User: Which surface of the flagellar protein FliL, from Gammaproteobacteria, does this 85-residue minibinder cover?

Target: MKKALIYFVFLVLSQNLWAQEQSKTPMKASYAYFGFDPDIVTNYVTPTTEELGYVRVTMELMIMDKKYLDVVTHHEPLILDKIVAAFGRENAETIKSLTGREEIRLKILNQLRDTLKKETGQDIVKDVLFTKYLYH

Starting binder: SRERNEEYVAVFVEQVEGLMKRAEGADEEEKEKLKELGLEQLDMIASLVAQIGGLPEELREKVLKAAREVDEEYAKPLEEFLKSQ

Co-folded model of the target and the binder:
């Protein structure tokens, strides 16, 4: 596994330096990014004060191919519902920690992949990126 | 654009750091899964750097620090690649 990944990186770089012939078959160049605007804002309860806290996330979806961008746009309300629900299931400690943030990100990724596979029959989302993550 | 691709590199570094932090508290099976995810993020970084044609020195050092946390054997060739940019 590790040696194969290392060889893959070097092979791709070598091909890029020499290969007009091989540039016609891009390995990873088809990925696209879908951004949410405005930022996603949701609430959480702070256990010590019982006040509502909030988290604000600038989020982007890394999409397997730009041809799926229209499909993602059409399903945006469903996608947003899943994201908000994912944060709503988490406590303040999880939302405020680096490990908790990463756990939430992976849960969202898995849930969006499953949801969109069910809705469309396609594997659409490659990754979820939190480009900004603030809590108060 | 170049600025946006550099932003994505920074986000992937943060994700690697988070994955490796989770791995510190995980059992061996979960550690291996998290390490594999970290390697995938490093591959994405390398692909973006190849497209950009280089990184600012500060960001390059962050990438290498994160890569060494994942796998020193992977970090060595990644370092050579980044220096060649």
């Amino acid at each position: 596994m590790k040696k194969a990944l290392i060889y893959f990186v070097f092979l791709v770089l070598s091909q890029n330096l020499w290969a007009q012939e091989q540039s016609k078959t891009p390995m990873k160049a088809s990925y696209a990014y879908f951004g949410f605007d405005p930022d996603i804002v949701t609430n959480y309860v702070t256990p010590t004060t019982e006040e509502l806290g909030y988290v604000r996330v600038t989020m982007e979806l890394m999409i397997m191919d730009k041809k799926y961008l229209d499909v993602v746009t059409h399903h945006e309300p469903l996608i947003l519902d899943k994201i908000v629900a994912a944060f709503g299931r988490e406590n303040a400690e999880t939302i405020k920690s680096l490990t908790g943030r990463e756990e939430i990100r992976l849960k969202i990724l898995n849930q969006l992949r499953d949801t969109l596979k069910k809705e469309t029959g396609q594997d659409i989302v490659k990754d979820v990126l939190f480009t900004k993550y603030l809590y108060h | 654009s170049r600025e946006r691709n550099e932003e994505y590199v920074a986000v992937f570094v943060e994700q690697v750091e988070g994955l490796m932090k989770r791995a510190e508290g995980a059992d061996e099976e979960e550690k291996e899964k998290l390490k594999e995810l970290g390697l995938e993020q490093l591959d994405m970084i390398a692909s973006l750097v190849a497209q950009i044609g280089g990184l600012p020195e500060e960001l390059r050092e962050k990438v290498l620090k994160a890569a060494r946390e994942v796998d020193e054997e992977y970090a060595k060739p990644l370092e050579e690649f980044l220096k060649s940019q």

Advisor: The binder's first helix lies across target strands carrying Tyr33, Glu60, Met62, Asp127 and Leu129, and reaches a helical patch running from Thr99 to Leu106. Its second helix shares that surface and, with the fourth, also meets the target's N-terminal segment. All structures and binding changes here come from computational prediction, with no laboratory measurement.

User: Call the best design so far the parent. How does a variant with Y8M, L39I and D71Q compare?

Advisor: It ranks far worse. In the parent, binder Tyr8 rests on target Tyr33, Glu60 and Leu129 and hydrogen-bonds to Glu60, while binder Leu39 touches target Leu5 and loop residue Asp71 pairs with target Lys2. The variant has no reliable pose. Losing the aromatic ring may matter, but its effect is not isolated.

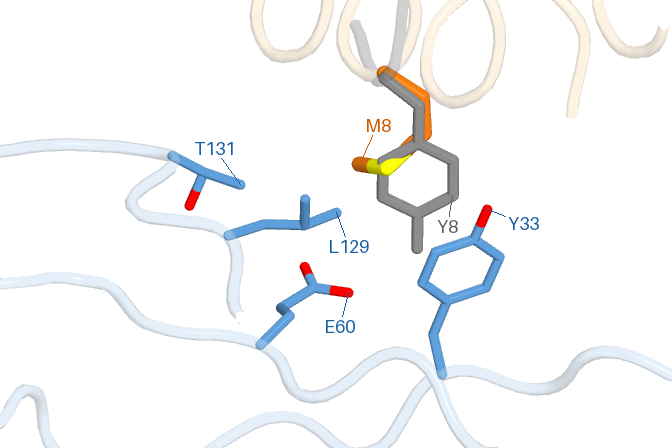
Y8M overlaid on the parent's pose near target Tyr33, Glu60 and Leu129, with the old side chain gray, the new one orange and target residues blue. Here and below, any dashes link polar atoms that lie close in one sampled model; a bond that most other predictions lack is treated as absent in the text.

User: What about Q15M, P77E and F81Y?

Advisor: This variant underperforms badly in silico and cannot be placed confidently. Methionine cannot reproduce binder Gln15's hydrogen bond to target Asp127. In helix 4, Pro77 sits against target Ile6 and Phe10, and Phe81 against target Leu13, nonpolar partners that may suit more polar replacements poorly.

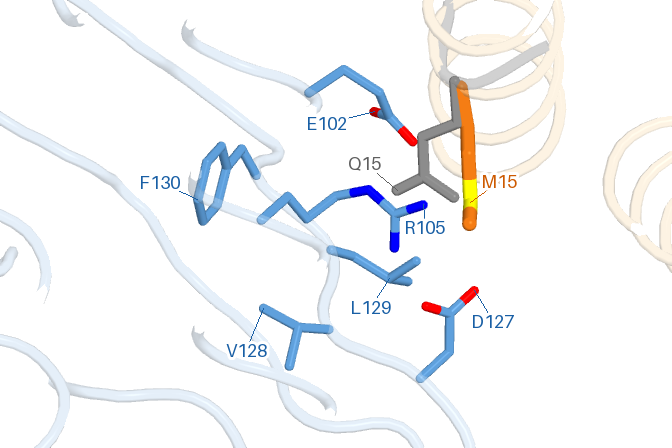
Q15M on the parent's pose, near target Arg105 and Asp127.

User: And K35R, E36A and D43S, all in helix 2?

Advisor: They are computed to be strongly unfavorable, leaving no dependable pose. Binder Lys35 originally leans on target Lys2, whereas Glu36 only grazes target Met1, and Asp43 target Leu5 and Val9. Such light contacts do not explain so large a drop.

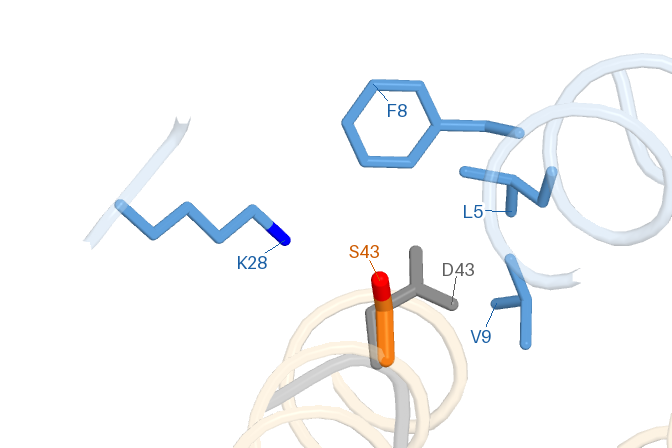
D43S on the parent's pose, near target Leu5, Phe8 and Val9.

User: How do G18H, E36V and F81Y fare?

Advisor: The variant ranks far worse, and its placement is uncertain. Binder Gly18 lies just within reach of target Leu98 and Glu102, so histidine might crowd them. However, the binder residues facing target Met1 and Leu13 change too.

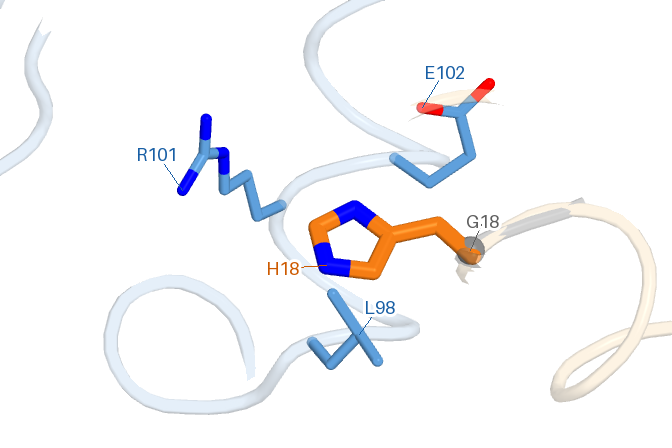
G18H on the parent's pose, beside target Leu98, Arg101 and Glu102.

User: What happens with N5I, K21L and R22I in helix 1?

Advisor: This variant greatly outperforms the start in silico and becomes the parent. Binder Lys21 and Arg22 both contact target Thr99 beforehand; now Leu21 meets target Leu98, and Ile22 spans target Thr99, Glu102 and Glu103. Compact nonpolar side chains may fit this helical patch better than long charged ones, since even glutamate offers a carbon stem to pack against. Binder position 5 has no stable contact either way. The gain comes although binder Gln15 loses its bond to target Asp127 and binder Leu39 leaves target Leu5.

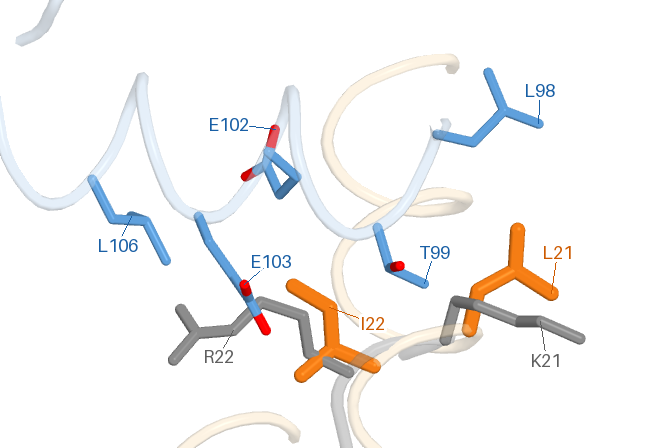
R22I and K21L against target Leu98, Thr99, Glu102 and Glu103.

User: How about F12M and Y74L?

Advisor: The pair ranks better and is carried forward. Binder Phe12 touches target Leu129, while Met12 reaches both Leu129 and Met62, perhaps because a flexible chain follows the strand surface more closely. Binder position 74 switches from target Ile6 to Phe8.

The pose also shifts, bringing binder Ile5, Tyr8 and Leu19 onto target Tyr33, Thr131 and Leu106, respectively. Binder Tyr8 gives up its hydrogen bond to target Glu60, and binder Met44 leaves target Tyr31 and Met62. Neither mutation can be credited alone.

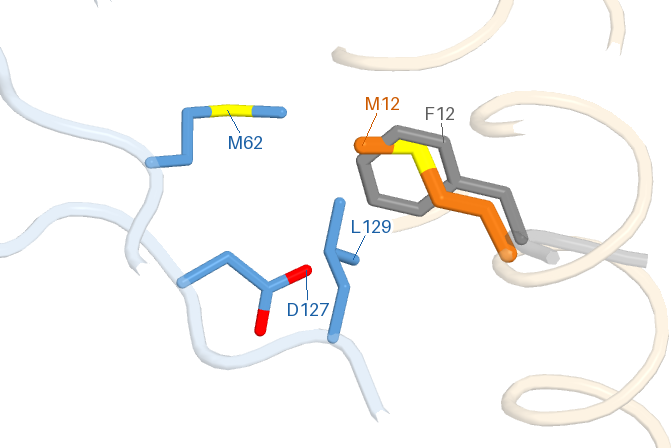
F12M beside target Met62, Asp127 and Leu129.

User: What do R4E, S47L and L48M do?

Advisor: They are expected to reduce affinity sharply. Binder Arg4, early in helix 1, forms a salt bridge with target Glu60; glutamate finds no lasting partner and is plausibly repelled. Positions 47 and 48 in helix 2 only brush the target before and after. In the shifted pose, binder Met44 regains target Tyr31, but binder Leu74 loses target Phe8.

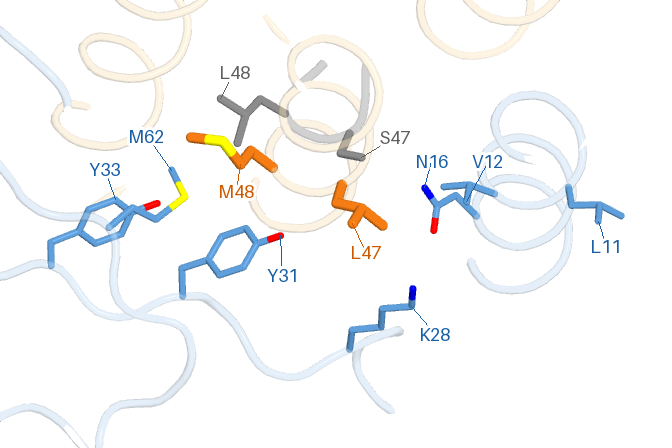
S47L and L48M near target Val12, Tyr31, Tyr33 and Met62.

User: And Q41N with E73I?

Advisor: That combination ranks worse. Gln41 in helix 2 hydrogen-bonds to target Asp127, which asparagine, one carbon shorter, hardly reaches. Binder position 73 stays out of contact. The binder also moves, restoring the bond from its Tyr8 to target Glu60 but losing the packing of its Ile5 and Leu74.

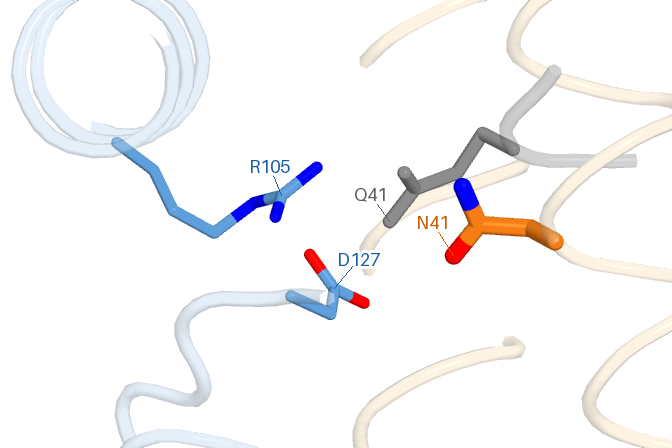
Q41N near target Arg105 and Asp127.

User: What is predicted for L19Y, L21A and L78V?

Advisor: A weaker binder is expected. Binder Leu19 lies against target Glu102 and Leu106; tyrosine keeps Leu106 and hydrogen-bonds to target Arg105, as binder Gln15 now does. Ala21 nearly loses the parent's contact with target Thr99, while Val78 still meets target Phe8. The added hydrogen bonds apparently do not repay the reduced packing.

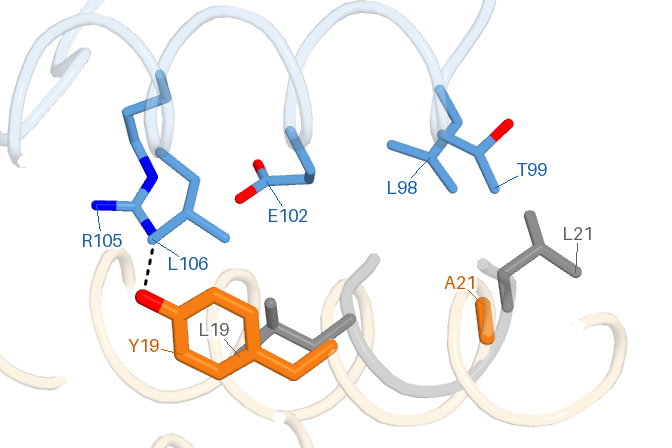
L19Y and L21A beside target Thr99, Glu102, Arg105 and Leu106.

User: How does a variant with E32H, L37P and L74I do?

Advisor: It underperforms in silico. Proline removes binder Leu37's contact with target Leu106 and, lacking a backbone amide hydrogen, may disturb helix 2. Ile74 no longer reaches target Phe8, and position 32 remains off the interface. Binder Ile5 and Leu21 also lose their packing, though binder Glu40 gains a salt bridge with target Arg113.

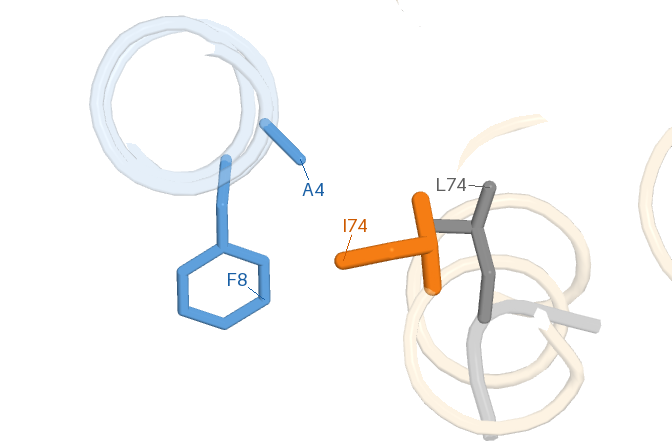
L74I near target Ala4 and Phe8.

User: What about R4K, Q41I and S47L?

Advisor: These rank far worse, with no trustworthy pose. Isoleucine cannot make binder Gln41's hydrogen bond to target Asp127. Lysine keeps the charge facing target Glu60 but lacks arginine's broad hydrogen-bonding group, and Leu47 adds bulk where serine skims target Leu11 and Lys28. Any of these could contribute.

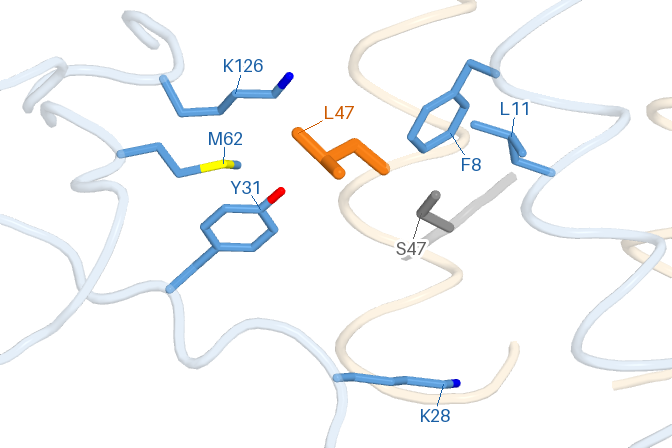
S47L near target Leu11, Lys28 and Tyr31.

User: And R4Q with L37F?

Advisor: The pair is computed to be unfavorable. Neutral Gln4 loses the salt bridge to target Glu60, and Phe37, despite its size, only grazes target Leu106 where leucine sits snugly. The pose shifts, and binder Leu74 comes off target Phe8.

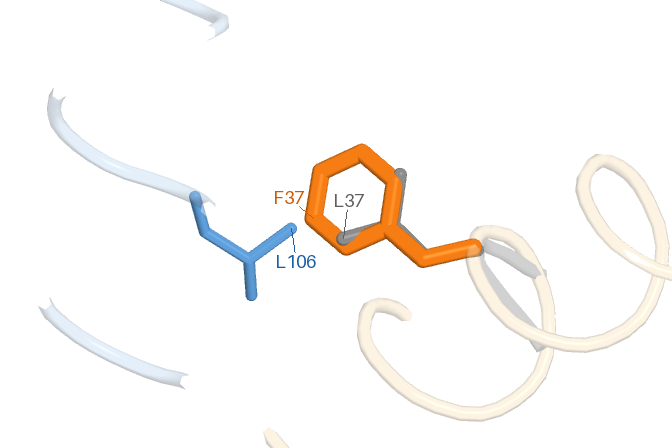
L37F beside target Leu106.

User: What comes of G18Y, I22N and L37D?

Advisor: Affinity is expected to fall steeply, and no convincing pose emerges. Polar groups replace binder Ile22, on target Thr99, Glu102 and Glu103, and binder Leu37, on target Leu106. Tyr18 meanwhile adds a large ring near target Glu102. Together they probably spoil the fit to the helical patch.

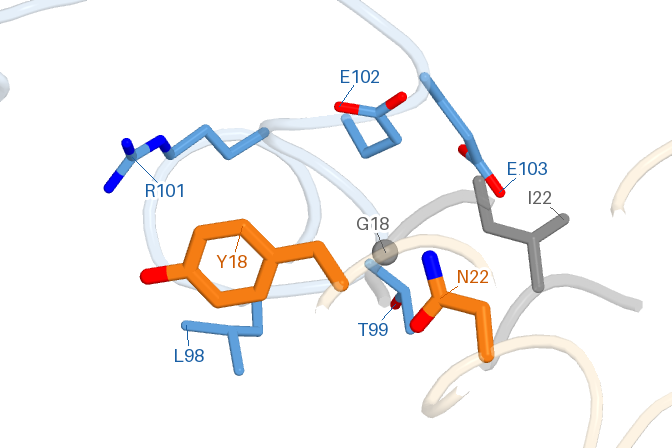
I22N and G18Y near target Leu98, Thr99, Glu102 and Glu103.

User: How do R4N and S47K compare with the parent?

Advisor: They rank far worse, leaving the binder's position unresolved. Asparagine lacks the reach and charge that binder Arg4 offers target Glu60, and binder Lys47 could be repelled by nearby target Lys28.

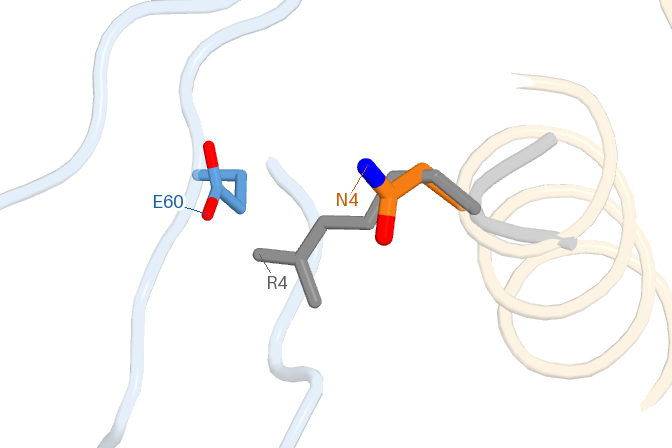
R4N on the parent's pose, facing target Glu60.

User: And Q15M with S47L?

Advisor: This is expected to be a much weaker binder, again without a reliable pose. In the current parent, Gln15 rests on target Arg105 and hydrogen-bonds to target Asp127, a polar setting that may disfavor methionine. Yet every variant containing S47L also fares poorly, so the cause stays ambiguous.

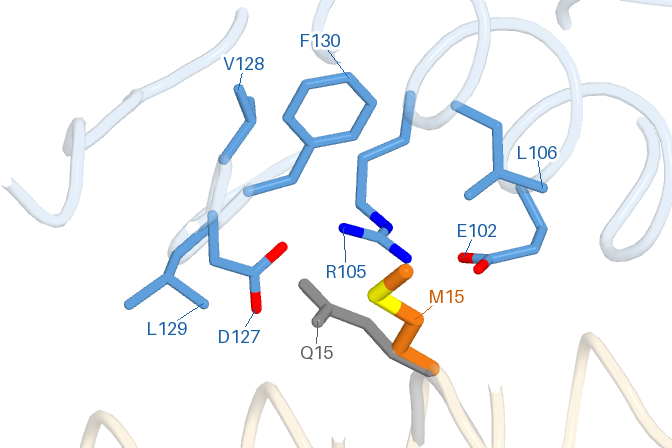
Q15M on the parent's pose, among target Arg105, Asp127 and Leu129.

User: What do E40V and L78Y change?

Advisor: The ranking is essentially unchanged, and the parent stays. Val40 loses a faint contact with target Tyr7, and Tyr78 loses leucine's packing against target Phe8. Binder Leu74 also leaves Phe8, and binder Met12 leaves target Met62. New contacts from binder Met44 to target Met62 and binder Leu48 to target Tyr31 may compensate.

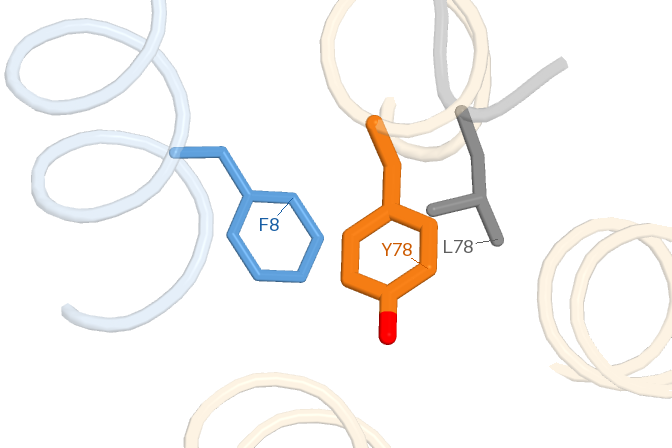
L78Y near target Phe8.

User: How about E32L and L74W?

Advisor: They are computed to be roughly neutral and are not kept. Binder position 32 still has no steady partner. Trp74 trades leucine's packing on target Phe8 for a glancing touch of target Phe10, while a shifted pose brings binder Leu48 onto target Tyr31. The contact at position 74 therefore seems replaceable.

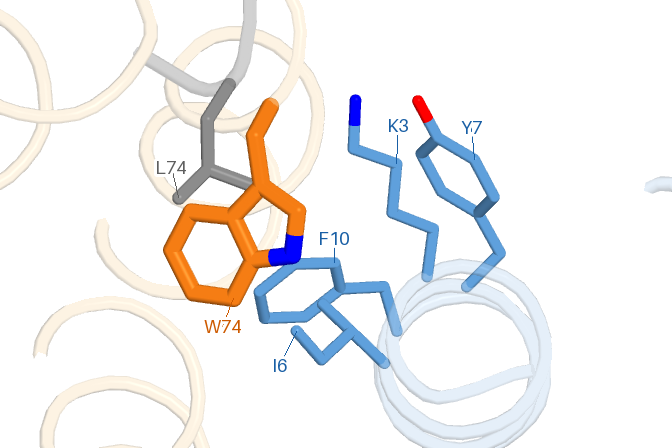
L74W, with the parent overlaid on the new pose, near target Ile6, Tyr7 and Phe10.

User: Which design ranks highest overall, and what does this target want?

Advisor: The best carries N5I, F12M, K21L, R22I and Y74L. It ranks far better than the start, and its interface is predicted with confidence.

Its sequence: SRERIEEYVAVMVEQVEGLMLIAEGADEEEKEKLKELGLEQLDMIASLVAQIGGLPEELREKVLKAAREVDEELAKPLEEFLKSQ

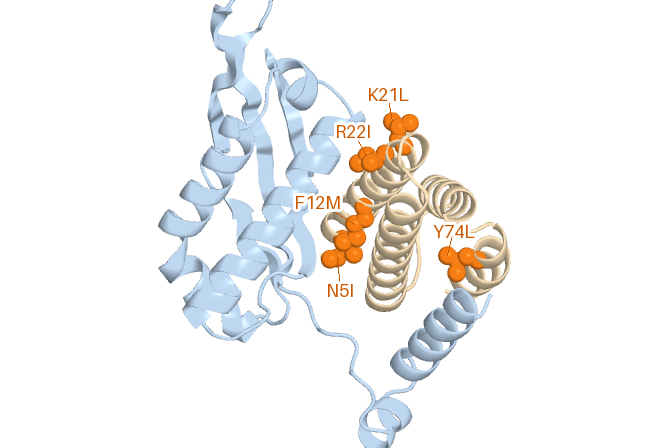
The whole final complex, with the target pale blue, the binder pale orange and side chains that differ from the start as orange spheres.

The predictions favor an interface carried by helix 1 and supported by helix 2, though mutations come in groups, so individual preferences are inferences. Over the strands, they favor aromatic Tyr8 with nonpolar Ile5, Val11 and Met12 on the binder, covering target Tyr33, Met62, Leu129 and Thr131. Over the helical patch, they favor aliphatic Leu19, Leu21, Ile22 and Leu37, covering target Thr99, Glu102, Glu103 and Leu106. The target's strand acids prefer long polar partners: binder Arg4 for Glu60, and binder Gln15 and Gln41 for Asp127. Helix 4's packing against target Phe8 appears more negotiable.

The predictions disfavor variants that replace binder Arg4, shorten Gln41 or make either glutamine nonpolar. The same goes for those that put bulk at binder Gly18 or Ser47, or swap the aliphatic residues on the helical patch for small, polar, aromatic or helix-breaking ones.